Q: What is the target?

A: It is 3-hydroxybutyryl-CoA dehydratase, or possibly one domain of it. The site combines an exposed strand with neighbouring helices and loops. All structures and binding effects here are inferred by computation rather than observed.

Q: Here is the target sequence: MNAKLAFEDLKLEETREAVVVESLTRTQIVQYAAGSGDFNPIHHDETFATKAAGYPSVFAHGMLTMGLTGRLLTDWLGDGVLRSFGVRFVRQVWPGDSLKATGRVTRLEPGAGEGLVEIELVTSNQKGEPVVTGSATAVLPRRG

And here is the starting minibinder: GRWIVRATFKRRPPDSDDPDDIEELVIVFPIEAPALVIFAAEDGRRIALEMYRALAGGDEEAFEALLAEPAAANGWLIVEVRVRDAADDEDDN

How do they meet?

A: The binder's third strand pairs with the target's strand, forming backbone hydrogen bonds to target R83, F85, V87 and F89. Binder side chains cover target M63 and M66, and the binder's first helix meets target Y32, G35 and S36.

Q: Is binding impaired by W3E/V81W?

A: Yes, predicted binding is severely impaired. Binder W3 originally rests against target L82 and R83, and binder V81 against target M63, M66 and F89. The variant has no reliable bound arrangement. Tryptophan may overcrowd position 81, but either replacement could be responsible. The starting design remains the current lead.

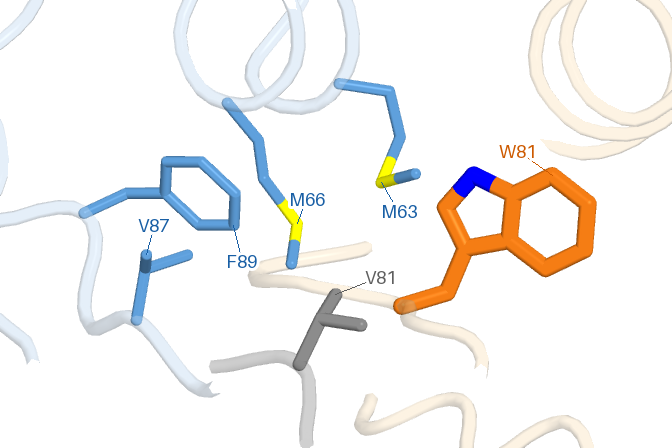
V81W overlaid on the earlier pose near target M63, M66, V87 and F89, with the old side chain gray, the new one orange and target residues blue. In every panel, a dashed line is a polar contact in that particular model; a bond that most other predictions lack is treated as absent in the text.

Q: Before I order N74W, does it hurt binding?

A: No, it is predicted to help, and becomes the current lead. Binder N74, in the third helix, has no steady contact. Tryptophan lies against target P41, I42, F48 and A53, with a backbone hydrogen bond to target N40. Covering this largely nonpolar patch probably outweighs binder L77 losing target F59.

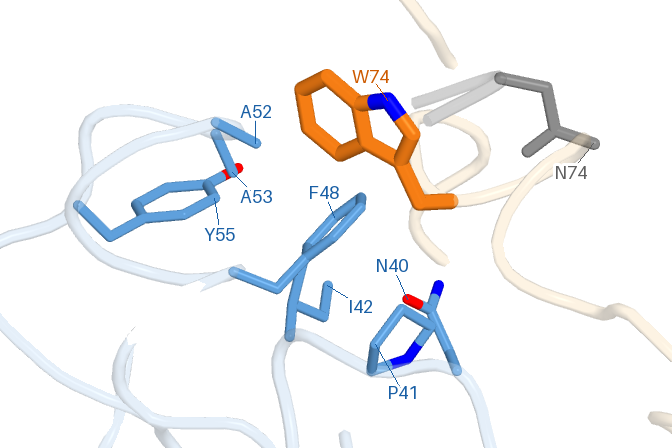
N74W in the new pose, near target N40, P41, I42, F48 and A53.

Q: What would you anticipate from V37P?

A: An improvement in predicted binding, so it is carried forward. Binder V37 touches target D79, whereas proline has no steady partner. Neighbouring binder L36 gains target L82, R83 and S84, although binder W3 loses target L82 and the first helix loses target S36. Proline may help indirectly by shaping its loop.

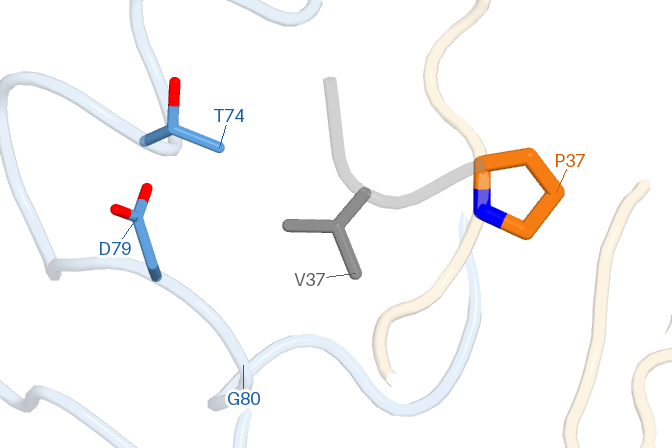
V37P near target T74, D79 and G80.

Q: Does I38M improve recognition of the target?

A: No, modelled recognition is essentially unaffected. Both side chains reach from the binder loop to target G70 and F85, and methionine trades target R71 for T74 and L82. This looks like an even exchange of packing, and the current lead keeps I38.

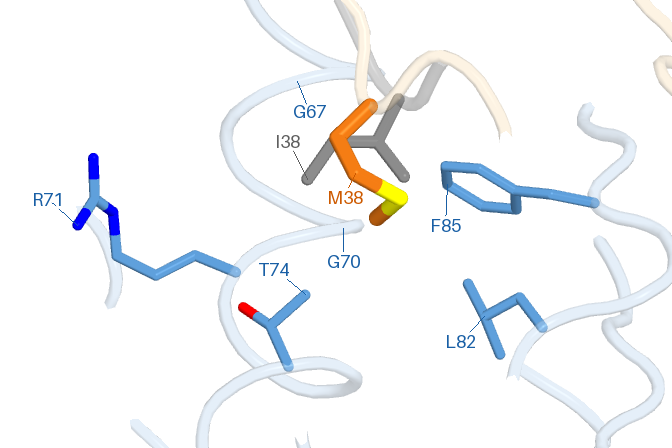
I38M among target G70, R71, T74, L82 and F85.

Q: Should E80K be considered a downgrade from the current lead?

A: Yes, a large predicted downgrade. Binder E80, on the pairing strand, lies against target R88 and forms a salt bridge with it. With lysine, no dependable complex emerges, plausibly because attraction gives way to repulsion between positive charges. E80 stays.

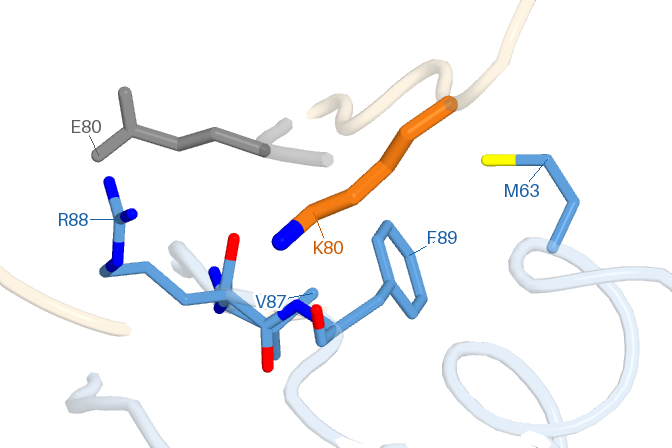
E80K overlaid on the earlier pose, near target V87, R88 and F89.

Q: Does V83I weaken binding?

A: No, predicted binding looks unaffected. Binder position 83 keeps its backbone hydrogen bond with target F85, and the larger isoleucine adds packing against that residue. The backbone bond may be what matters here, and the current lead keeps valine.

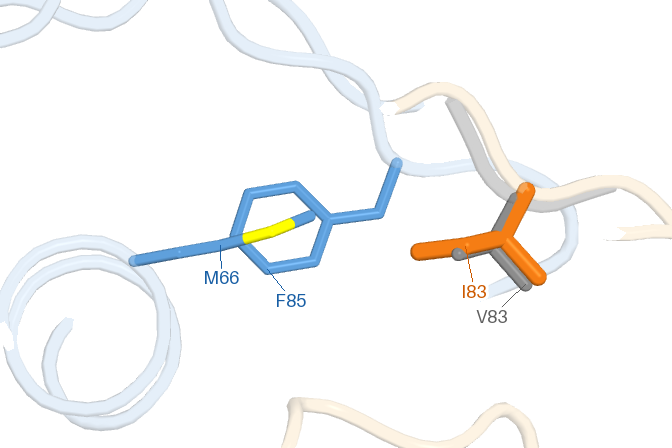
V83I beside target M66 and F85.

Q: Is binding impaired by I38S/V81M?

A: Yes, heavily, according to the prediction. Binder I38 contacts target G70, R71 and F85, while binder V81 fits among target M63, M66 and F89. The variant cannot be placed with confidence and is dropped. Serine offers less nonpolar surface and methionine needs more room, but their effects cannot be separated.

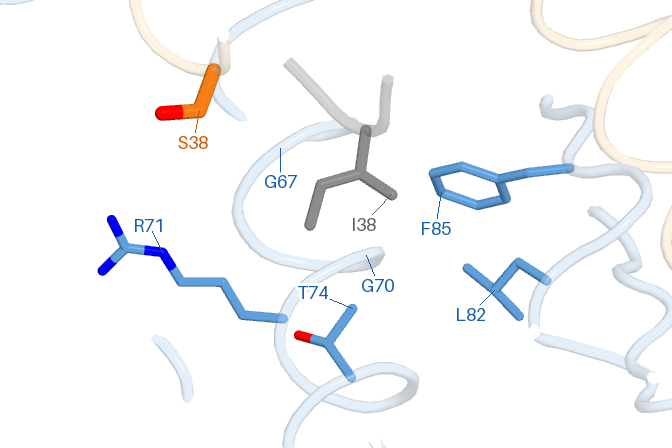
I38S overlaid on the earlier pose, near target G70, R71 and F85.

Q: Before E80V goes on the order sheet, does it hurt binding?

A: Yes, computed binding suffers greatly, so E80 stays. Valine cannot form the salt bridge to target R88, and no convincing pose remains. Since a neutral, strand-friendly residue fails as lysine does, losing the negative charge is the likely common cause.

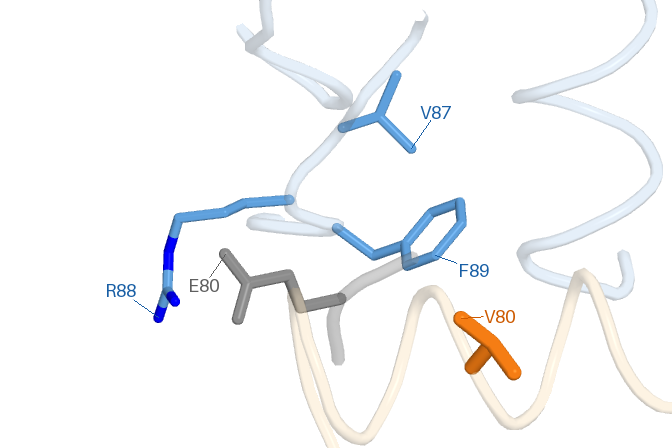
E80V overlaid on the earlier pose, near target V87, R88 and F89.

Q: What outcome would you expect from F39P/D43L?

A: An improvement in modelled binding, making this the current lead. Binder F39 covers target M63 and M66, while proline has no steady contact. In the first helix, leucine reaches target M63 where aspartate had no stable partner. The backbone hydrogen bond to target Y32 passes from binder F39 to A40, and binder P37 gains target T74 and F85 as its loop neighbours shed some contacts. Leucine plausibly suits the nonpolar methionine better than a charge does, but neither replacement can be credited alone.

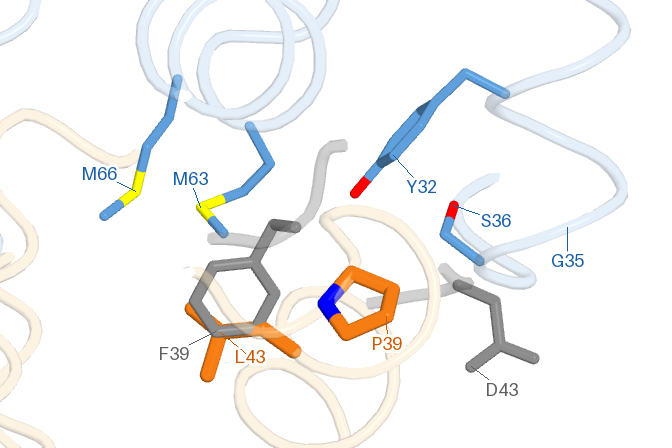
F39P/D43L near target Y32, G35, S36, M63 and M66.

Q: Does A41G/W74Y confer better recognition?

A: No, predicted recognition is about the same, and neither is kept. Binder A41 sits against target G35 and S36, which glycine only grazes. Tyrosine at binder position 74 retains the backbone hydrogen bond to target N40, while packing moves from target N40 and P41 to I42, F48 and A53. Either aromatic ring may serve, though the two replacements could offset each other.

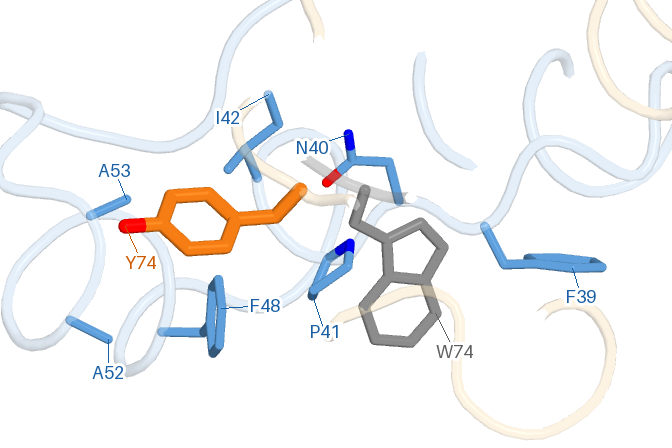
W74Y near target N40, P41, I42, F48 and A53.

Q: Would A35H count as a downgrade?

A: No, it is predicted to be a lateral move. Binder A35, in a loop, just brushes target G80. Histidine makes fuller contact, but a glycine presumably offers little surface to bury. The current lead is unchanged.

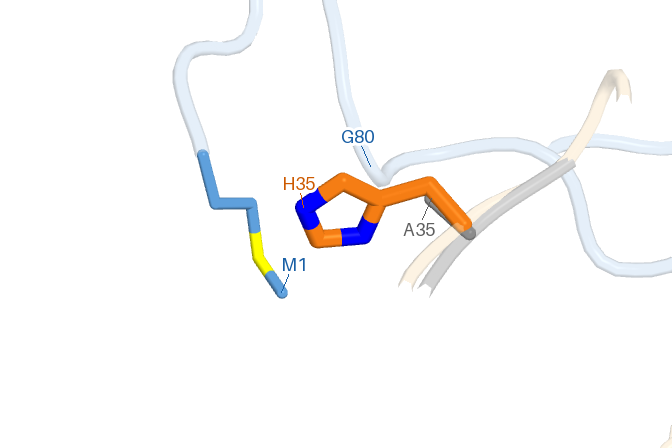
A35H near target M1 and G80.

Q: Does R46Q weaken binding?

A: No, computed binding looks unaffected. Neither residue at this position in the binder's first helix steadily contacts the target, which probably explains why the charge matters little. R46 stays.

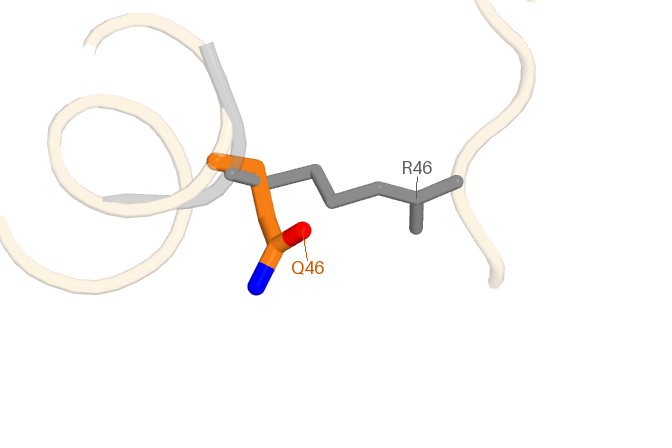
R46Q, with no target residue close enough to be drawn.

Q: Is binding impaired by A35G?

A: No, it is expected to be preserved. The binder's faint touch on target G80 disappears, and binder W74 loses target P41, at no evident cost. With histidine also tolerated, position 35 seems peripheral. The current lead keeps alanine.

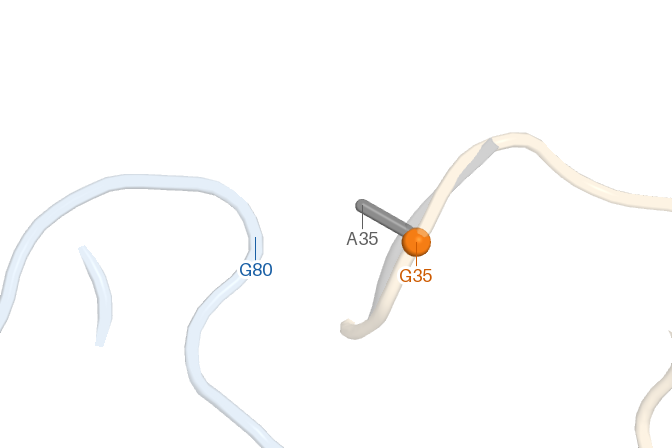
A35G beside target G80.

Q: Before I order I78T/V83L, does it hurt binding?

A: Yes, predicted binding suffers badly, and the variant is set aside. Binder I78 nestles against target M63 and F89, whereas threonine only skims target V87 and R88. The strand pairing slips: binder position 83 bonds with target R83 instead of F85, and binder L77 takes over from V79 opposite target F89. Binder W74 also loses its hydrogen bond to target N40. A weaker nonpolar anchor might permit this shift, but the leucine could also contribute.

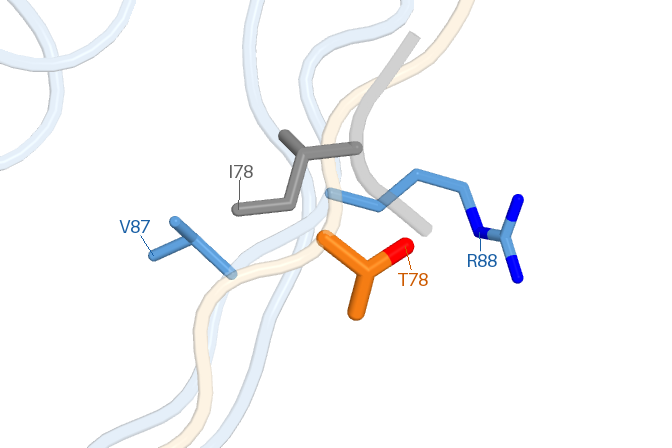
I78T in the new pose, near target V87 and R88.

Q: What would you anticipate from V79F/V83L?

A: A steep decline in predicted binding, so both valines stay. Binder V79 and V83 form backbone hydrogen bonds with target F89 and F85, and the variant has no trustworthy pose. Those contacts do not explain the loss, since the new residues offer the same backbone groups. V83L appears in two poor variants, but never alone.

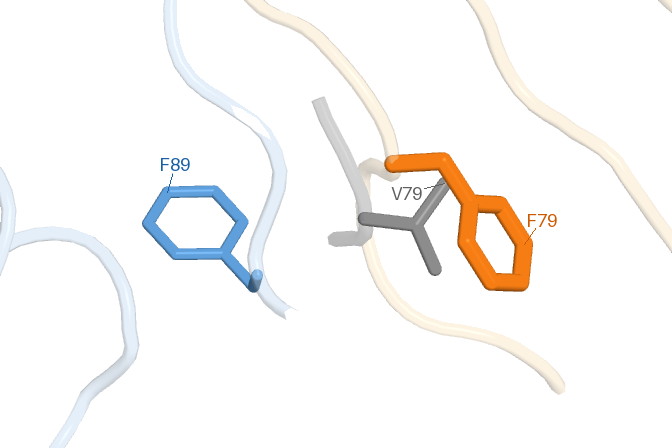
V79F beside target F89.

Q: Does I78M improve recognition?

A: No, modelled recognition is much the same. Methionine covers target M63 and F89 as isoleucine does, though binder I47 loses target M63. Either nonpolar side chain appears adequate, and I78 stays.

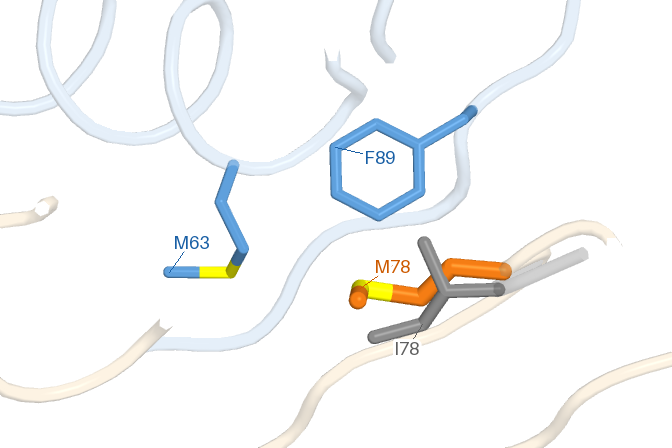
I78M against target M63 and F89.

Q: Which design is best overall?

A: The one carrying V37P/F39P/D43L/N74W, with a confidently modelled interface and far better predicted binding than the start. Its sequence is: GRWIVRATFKRRPPDSDDPDDIEELVIVFPIEAPALPIPAAELGRRIALEMYRALAGGDEEAFEALLAEPAAAWGWLIVEVRVRDAADDEDDN

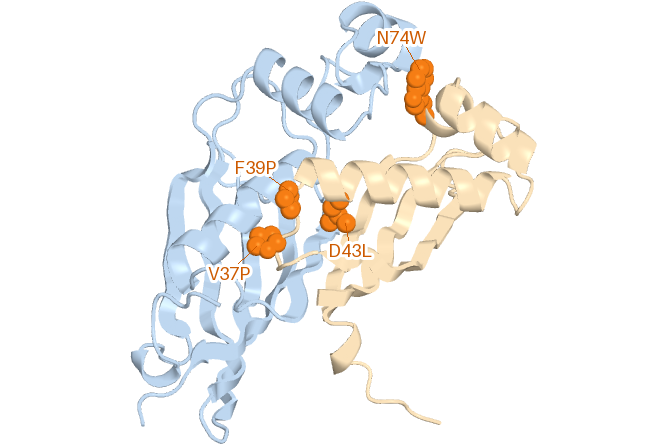
The final complex, with the target pale blue, the binder pale orange and side chains that differ from the start as orange spheres.

Q: What does this target want from a binder?

A: The predictions favor a paired strand, with binder V79, V81, V83 and D85 bonding to the backbone of target F89, V87, F85 and R83. Binder position 80 needs an acidic side chain facing target R88, and binder D85 makes a similar salt bridge with target R83. Medium-sized nonpolar residues at binder positions 43, 47, 78 and 81 cover the patch around target M63.

They also favor an aromatic residue at binder position 74, near target N40 and P41, and proline at binder position 37. Binder P39 is supported only together with L43, while binder positions 35 and 46 look tolerant.

They argue against removing the binder's acid at 80. Less certainly, because the evidence comes from paired replacements, they disfavor bulkier residues at binder 79 or 81, leucine at 83, small polar residues at 38 or 78, and glutamate at 3.